A glycine, leaving a bare patch of backbone between a glutamate and a valine, marks this site on the energy transducer TonB from Gracilimonas sp. The site is built from strands and nearby loops, and the binder is a nanobody (VHH) of 124 residues.

Target sequence: MNKSVLLIFLLTFIISCTNGNDNQVFEFIACTEQGAPIEFLKVTEKPTFANGEVIKENAAQYPEMARRNDIEGVVEVSFEITSNGEAHDVYISNGIGGGADETSLSVVQNSQFVPAKFKNNPQCVRTKASVLFELDNPDNVILSLEFND

Starting nanobody: QVQLQESGGGLVQAGGSLRLSCAASGRTFRFYPVGWFRQAPGKEREFVATVSRSDGSTVYADFVKGRFTLSRDNAKNMVYLQMNSLKPEDTAVYYCGAQLTLGRRGEAATIQYWGQGTQVTVSS

Predicted starting complex, target first:
Amino acid sequence: MNKSVLLIFLLTFIISCTNGNDNQVFEFIACTEQGAPIEFLKVTEKPTFANGEVIKENAAQYPEMARRNDIEGVVEVSFEITSNGEAHDVYISNGIGGGADETSLSVVQNSQFVPAKFKNNPQCVRTKASVLFELDNPDNVILSLEFND
Amino acid sequence: QVQLQESGGGLVQAGGSLRLSCAASGRTFRFYPVGWFRQAPGKEREFVATVSRSDGSTVYADFVKGRFTLSRDNAKNMVYLQMNSLKPEDTAVYYCGAQLTLGRRGEAATIQYWGQGTQVTVSS
């Protein structure tokens, strides 16, 4: 059995699993002005990075200040993904310091997204990203979008 | 990099109990949510339970709710799955898996790190 046949089987399998999940309804916080009450909306497609993944490896350089001071952990970034797929109203909801917070803001602000959708209609949602800084793996800062199930 | 190893599987009679352990390497394990999954022969790997990295909150599949209890001990790099009231249908290889964001329910296709698995066999 050649390698091309194996790749076709793998791709077909992935497509079938993905189609099963695309019909779910998910609940997200709607984009709102600061200070407004929290509102929820339903979507049929979760937001993703522009390349369709939910995890972005090597998302940033580990800041030297953080490495020198043995700072590691997860920075949590709260932000809106607009209906155009842009990051808006970006702030740190939980930081670790050492330049990691500033790095995390920059990475999220400069990322491109596929917006959440309700039945093919793009929606503006508020979400969070986790940015993981690991001293044992400093070349692989990982950015991941959080989802509500 | 996280490495995972399951233990605690074995043969047990229906109605019995087992406690599975997931031992992890590395000090950054505490930053990863952990899920338990199982795979019976000829079936796809299916979600059993997940535990968050920070507050220890848990989510269970409906077919194990009330029977299984998931906990973690970040100081020891351990996650435990207490399985009570076991049924023959629970017979499977059990795997722990980790990914930075598992959500409330993990998807096996997105797991970054898998253990080698531990066999649980429940006889009638």
């Amino acid at each position: 059995m050649n390698k091309s046949v194996l790749l076709i089987f793998l791709l077909t399998f992935i497509i079938s699993c993905t189609n099963g999940n695309d019909n779910q309804v998910f609940e997200f916080i709607a984009c709102t002005e600061q200070g407004a009450p929290i509102e929820f909306l339903k979507v049929t497609e979760k937001p993703t990075f522009a390349n369709g993944e939910v995890i972005k490896e090597n998302a940033a350089q580990y800041p030297e200040m953080a490495r020198r001071n043995d700072i590691e952990g997860v920075v949590e970034v709260s932000f809106e993904i607009t209906s155009n797929g842009e990051a808006h109203d970006v702030y740190i909801s939980n930081g670790i310091g050492g330049g990691a917070d500033e790095t995390s803001l920059s990475v999220v602000q400069n990322s491109q997204f596929v917006p959440a959708k309700f039945k093919n209609n793009p929606q503006c949602v508020r979400t969070k990203a986790s940015v993981l800084f690991e001293l044992d793996n400093p070349d692989n800062v990982i950015l991941s979008l959080e989802f509500n199930d | 990099q996280v490495q995972l190893q399951e233990s605690g599987g074995g043969l047990v009679q229906a109605g019995g109990s087992l406690r599975l352990s997931c031992a992890a390497s590395g000090r950054t394990f505490r930053f990863y949510p952990v899920g338990w999954f199982r795979q019976a022969p000829g079936k796809e790997r299916e979600f059993v339970a997940t535990v968050s990295r920070s507050d220890g909150s848990t989510v269970y599949a409906d077919f194990v709710k009330g029977r299984f209890t998931l906990s973690r001990d970040n100081a020891k790099n351990m996650v435990y799955l207490q399985m009570n009231s076991l049924k023959p249908e629970d017979t499977a290889v059990y795997y722990c898996g980790a990914q930075l964001t598992l959500g409330r329910r993990g998807e096996a296709a997105t797991i970054q790190y898998w253990g080698q698995g531990t066999q649980v066999t429940v006889s009638s």

All structures and binding effects here are computed, not measured in a laboratory. Numbering runs sequentially along each chain and follows no antibody scheme.

## Candidate 1: Thr101 and Ala109

The nanobody's CDR3 receives proline in place of Thr101 and glutamate in place of Ala109. The starting design has no reliable pose, so the old contacts are unknown. When these changes are introduced, predicted binding improves greatly, and this becomes the current lead.

Pro101 only grazes target Ser130, Ser144 and Glu146, and Glu109 makes no lasting contact, so contacts do not explain the gain. Proline may stiffen the loop in a useful shape, but neither change is tested alone.

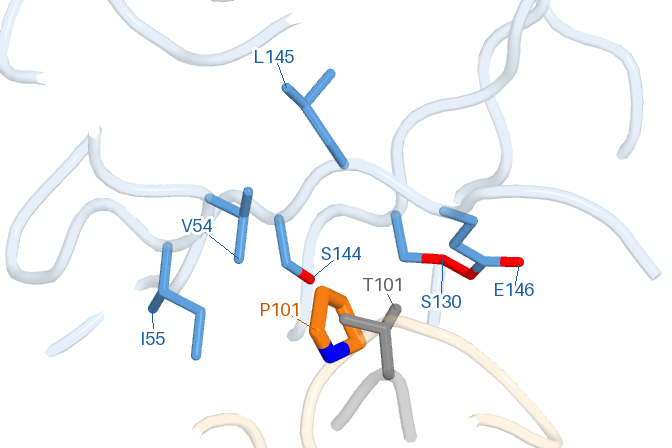
Proline in place of Thr101 near target Ser130, Ser144 and Glu146, with the old side chain gray, the new one orange and target residues blue. The close-ups each come from a single predicted structure, whose polar contacts are dashed; a bond that most other predictions lack is treated as absent in the text.

## Candidate 2: Thr28 and Phe31

CDR1 takes leucine in place of Thr28, which hydrogen-bonds to target Glu134, and tyrosine in place of Phe31, which rests against target Glu72, Gly73 and Leu132. The predicted consequence for complex formation is a large loss.

No dependable pose remains. Leucine lacks threonine's hydroxyl, while tyrosine adds one where there may be no room for it.

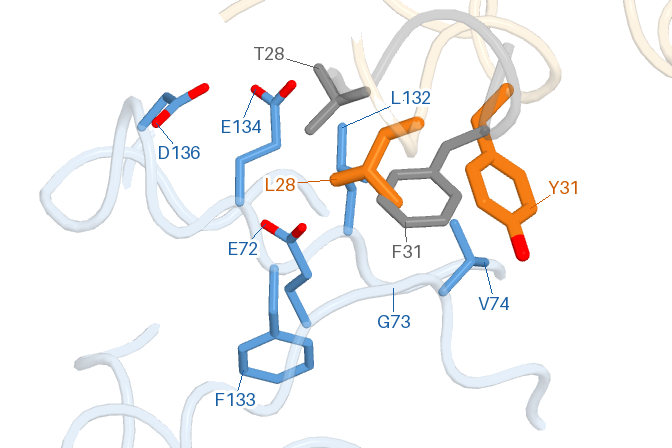
Leucine in place of Thr28 and tyrosine in place of Phe31, with target Gly73, Leu132 and Glu134.

## Candidate 3: Phe31 and Arg53

Serine goes in place of Phe31, the ring over target Gly73, and glutamine in place of CDR2's Arg53, which lies against target Val74 and forms a salt bridge with Glu76. Against the current lead, the pair is predicted to lose heavily.

The model cannot place this nanobody with confidence, plausibly because aromatic packing and a charge pair disappear together.

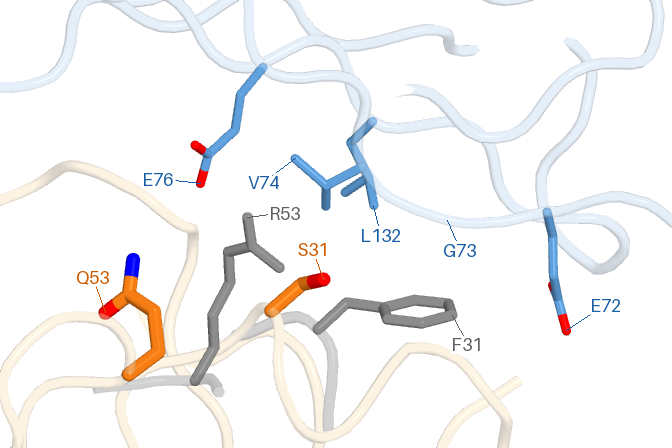
Serine in place of Phe31 and glutamine in place of Arg53, with target Gly73, Val74 and Glu76.

## Candidate 4: Arg27 and Phe31

This candidate has alanine in place of Arg27, the salt-bridge partner of target Glu72, and leucine in place of Phe31, which covers target Gly73 and Leu132. With both introduced, modelled binding weakens.

Ala27 merely brushes target Glu134 and Asp136, and Leu31 sits loosely by target Gly73, Val74 and Glu134. The nanobody also loses Thr28's packing and Arg53's salt bridge, suggesting that CDR1 helps seat its neighbours.

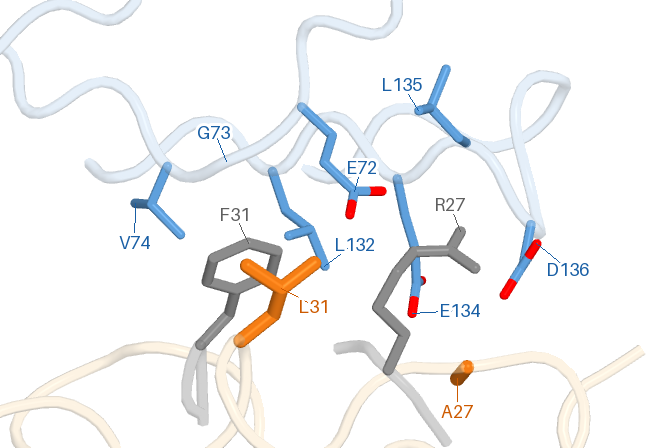
Alanine in place of Arg27 and leucine in place of Phe31, with target Glu72, Gly73 and Glu134.

## Candidate 5: Arg53 and Pro101

Tryptophan stands in place of Arg53, which pairs with target Glu76, and threonine returns in place of Pro101, which skims target Ser130, Ser144 and Glu146. The computed result is a large loss.

No convincing pose emerges. The missing charge, a looser CDR3 or both could be responsible.

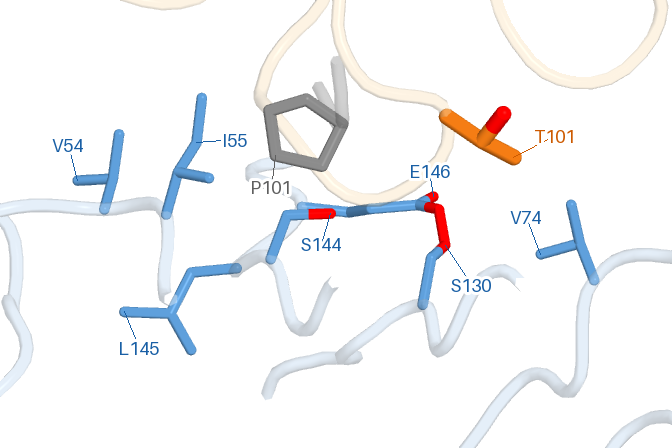
Threonine in place of Pro101, laid onto the earlier design's pose, with target Ile55, Ser144 and Glu146.

## Candidate 6: Arg53 and Arg105

The changes are tyrosine in place of Arg53, the partner of target Val74 and Glu76, and valine in place of Arg105, which hydrogen-bonds to the backbone of target Phe147 and forms a salt bridge with Asp149. The candidate is expected to lose to the current lead.

Tyr53 still meets target Val74 and hydrogen-bonds to Glu76, but Val105 hardly reaches target Asp149. Neutral side chains seem to be poor substitutes opposite these carboxylates.

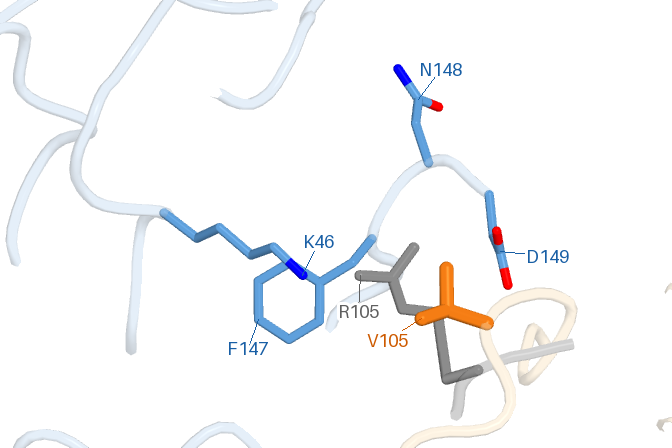
Valine in place of Arg105, with target Phe147 and Asp149.

## Candidate 7: Arg53 and Leu102

Glycine comes in place of Arg53, which spans target Val74 and Glu76, and isoleucine in place of Leu102, which leans on target Glu146. Once they are introduced, predicted binding is weaker.

The pose shifts, with Ile102 against target Ser144 and Gly53 making no consistent contact. Losing the arginine may free the nanobody to slide, and isoleucine's branching near the backbone may also matter.

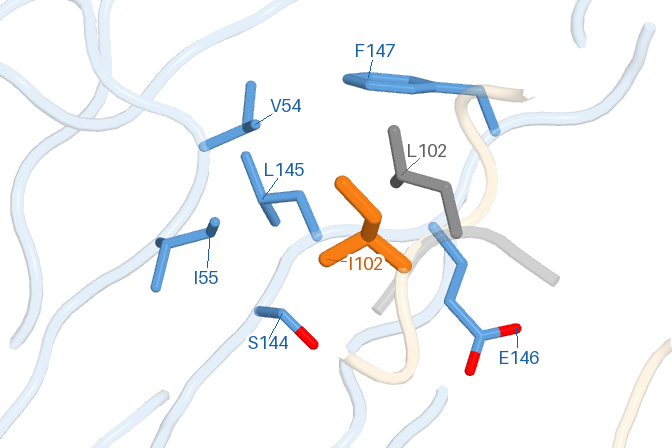
Isoleucine in place of Leu102, with target Ser144 and Glu146.

## Candidate 8: Arg27 and Thr28

CDR1 carries isoleucine in place of Arg27 and histidine in place of Thr28, residues that engage target Glu72 and Glu134 respectively. The modelled effect on complex formation is a loss.

Ile27 rests on target Glu134, while His28 makes a backbone hydrogen bond to that residue and also bonds to target Asp136. Elsewhere, Phe31 gains contact with target Glu134, Gln112 hydrogen-bonds to target Glu57, and Glu107 loses its salt bridge to target Lys46. The new contacts apparently do not repay the lost charge pairs.

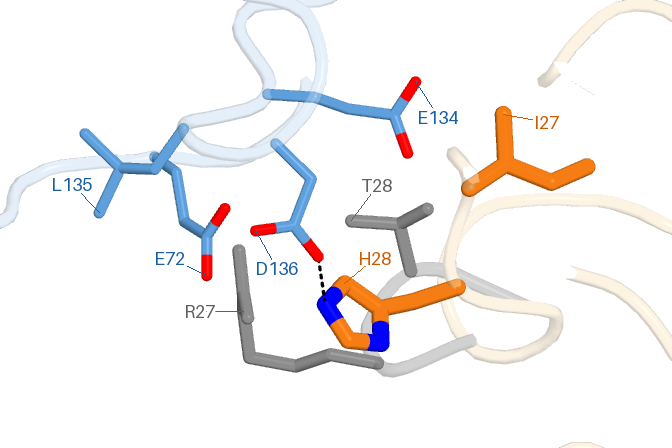
Isoleucine in place of Arg27 and histidine in place of Thr28, with target Glu72, Glu134 and Asp136.

## Candidate 9: Arg53 and Pro101

Glycine in place of Arg53, the partner of target Glu76, now comes with valine in place of Pro101, which lightly touches target Ser144 and Glu146. This pair is predicted to fall far behind the current lead.

The pose becomes uncertain. Gly53 still allows a pose in candidate 7, so losing proline probably adds to the damage.

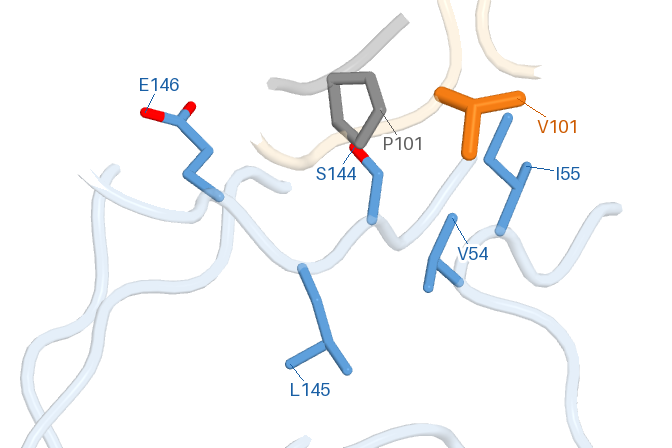
Valine in place of Pro101, laid onto the earlier design's pose, with target Ile55, Ser144 and Glu146.

## Candidate 10: Arg27 and Leu100

Glutamate goes in place of Arg27, which pairs with target Glu72, and arginine in place of Leu100, which nestles against target Ile55. With these in the current lead, computed binding weakens sharply.

No trustworthy pose is found. Glu27 would probably repel target Glu72, and Arg100 would bring charge into a hydrophobic contact.

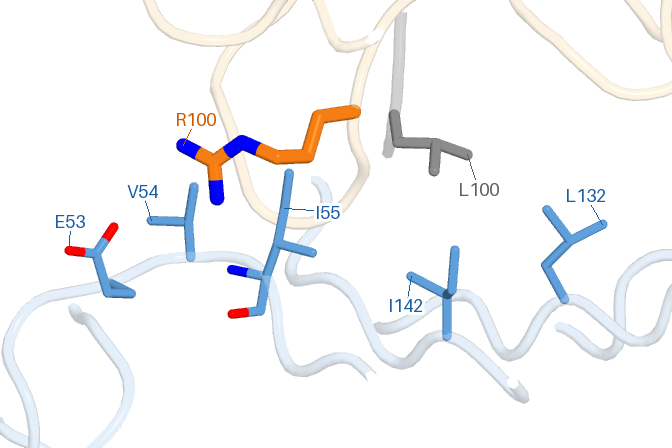
Arginine in place of Leu100, laid onto the earlier design's pose, with target Ile55, Leu132 and Ile142.

## Candidate 11: Thr28 and Arg53

Histidine in place of Thr28, which bonds to target Glu134, joins tyrosine in place of Arg53, which pairs with target Glu76. The predicted consequence is a large loss.

Each change has appeared in a candidate with a defined pose, yet together they yield none. Disturbing CDR1 and CDR2 at once may leave too little to orient the nanobody.

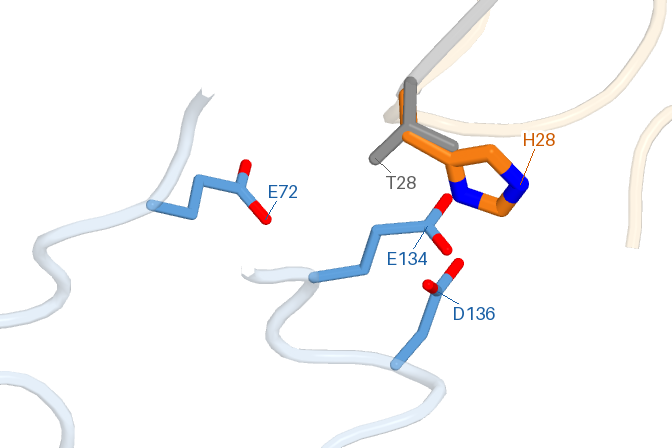
Histidine in place of Thr28, with target Glu72, Glu134 and Asp136.

## Candidate 12: Pro101 and Arg105

CDR3 takes glutamine in place of Pro101, which grazes target Ser144, and lysine in place of Arg105, which holds target Phe147 and Asp149. Against the current lead, it is expected to lose by a wide margin.

The model settles on no clear pose although the positive charge is kept. A more flexible loop or the loss of arginine's broader hydrogen bonding could explain this.

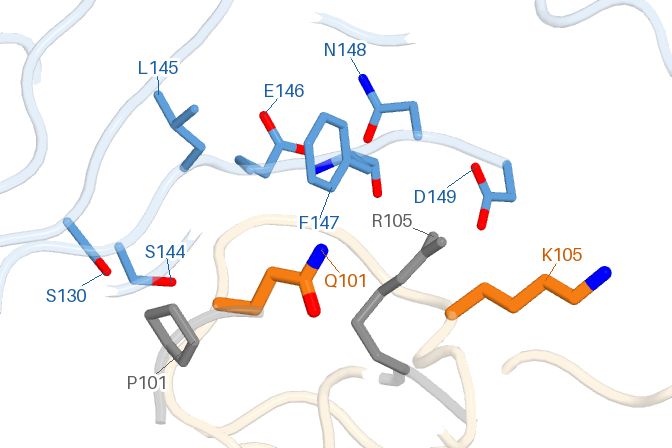
Glutamine in place of Pro101 and lysine in place of Arg105, with target Ser144, Phe147 and Asp149.

## Candidate 13: Phe31 and Pro101

Leucine appears in place of Phe31, the ring against target Gly73 and Leu132, and aspartate in place of Pro101, which brushes target Glu146. When both are introduced, predicted binding drops steeply.

Unlike candidate 4, which also has Leu31, this one lacks a reliable pose. Suspicion falls on Asp101, which removes proline's constraint and could repel target Glu146.

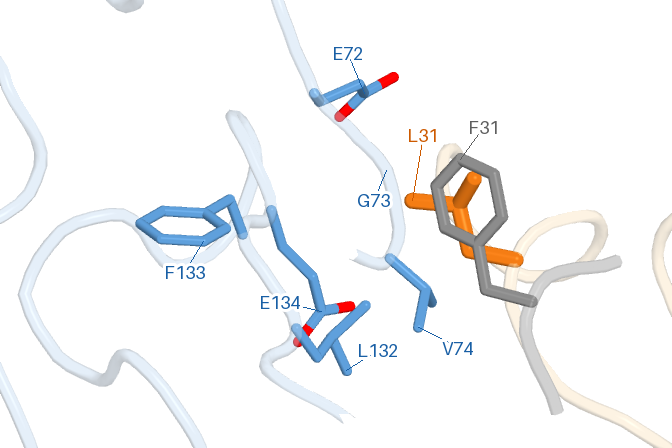
Leucine in place of Phe31, with target Gly73, Val74 and Leu132.

## Candidate 14: Arg104 and Gln112

CDR3 receives glycine in place of Arg104, which just reaches target Asp149, and lysine in place of Gln112, which skims target Ile55 and Glu57. The computed consequence for complex formation is a large gain, and this becomes the current lead.

Lys112 forms a salt bridge with target Glu57, while Gly104 stays marginal. Leu102 moves its packing from target Glu146 to Ser144 and gains a backbone hydrogen bond there. Arg105 gains one to target Asp149, and Glu107 loses its bridge to target Lys46. The new charge pair and a loop relaxed by glycine may both contribute, but their shares cannot be separated.

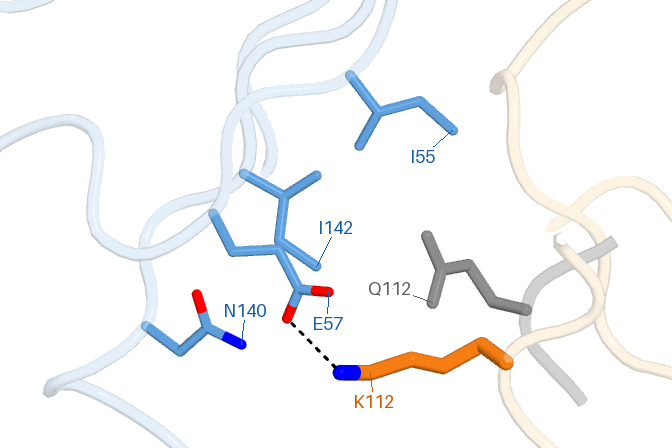
Lysine in place of Gln112, with target Ile55 and Glu57.

## Candidate 15: Arg53 and Leu102

Tryptophan goes in place of Arg53, the partner of target Val74 and Glu76. Glycine goes in place of Leu102, which lies on target Ser130 and Ser144 and makes backbone hydrogen bonds to Ser144 and Glu146. Against the current lead, the pair is predicted to lose heavily.

Trp53 keeps contact with target Val74 and hydrogen-bonds to Glu76, while Gly102 retains only a backbone bond to target Glu146. Pro101 gains packing with target Val74 and Leu132, and Glu107 regains target Lys46, but Arg105 loses its backbone bond to target Asp149. The missing Arg53 salt bridge and weaker CDR3 anchoring likely outweigh the additions.

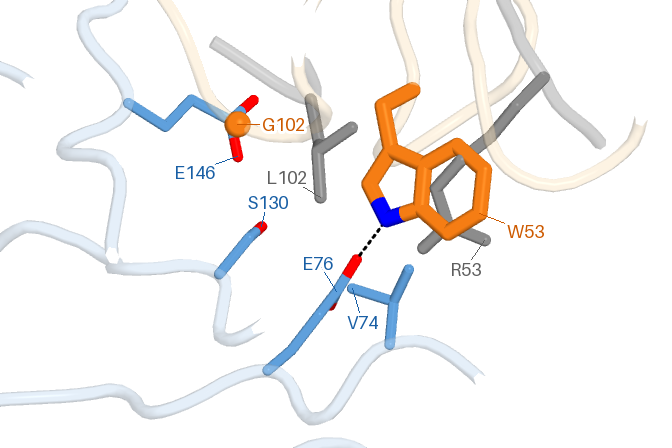
Glycine in place of Leu102 and tryptophan in place of Arg53, with the old binder laid onto the new pose, beside target Val74, Glu76, Ser130 and Glu146.

## What the target wants

The best design overall is candidate 14, carrying Pro101, Gly104, Glu109 and Lys112. Its modelled interface is confident, and its predicted binding is far better than the start's.

Final nanobody: QVQLQESGGGLVQAGGSLRLSCAASGRTFRFYPVGWFRQAPGKEREFVATVSRSDGSTVYADFVKGRFTLSRDNAKNMVYLQMNSLKPEDTAVYYCGAQLPLGGRGEAETIKYWGQGTQVTVSS

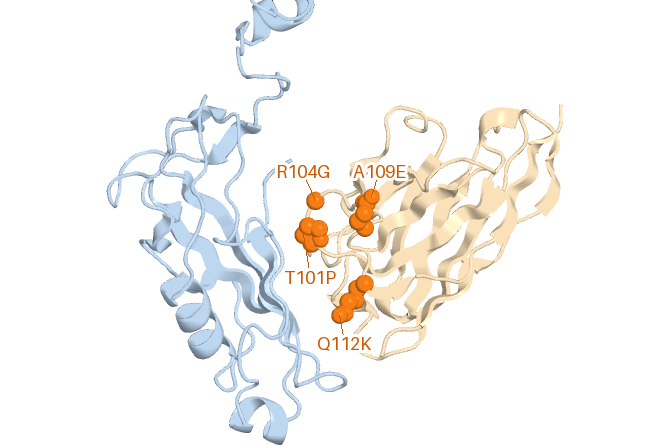
The final complex, with the target pale blue, the binder pale orange and side chains that differ from the start as orange spheres.

The predictions favor positive side chains facing the target's acids: Arg27 at target Glu72 and Asp136, Arg53 at target Glu76, and Lys112 at target Glu57. They favor Phe31's flat ring over target Gly73, Val74 and Leu132, with Thr28 and Tyr32 hydrogen-bonding to target Glu134. In CDR3, they favor hydrophobic Leu100 against target Ile55 and Ile142, a rigid Pro101, Leu102 and Gly103 making backbone bonds along the target strand at Ser144 and Glu146, and Arg105 beside target Asp149.

They argue against neutralizing Arg27 or Arg53, replacing Phe31 or Pro101, charging position 100 or stripping the side chain from position 102. Because every change is tested as part of a pair, these preferences for individual positions remain inferences.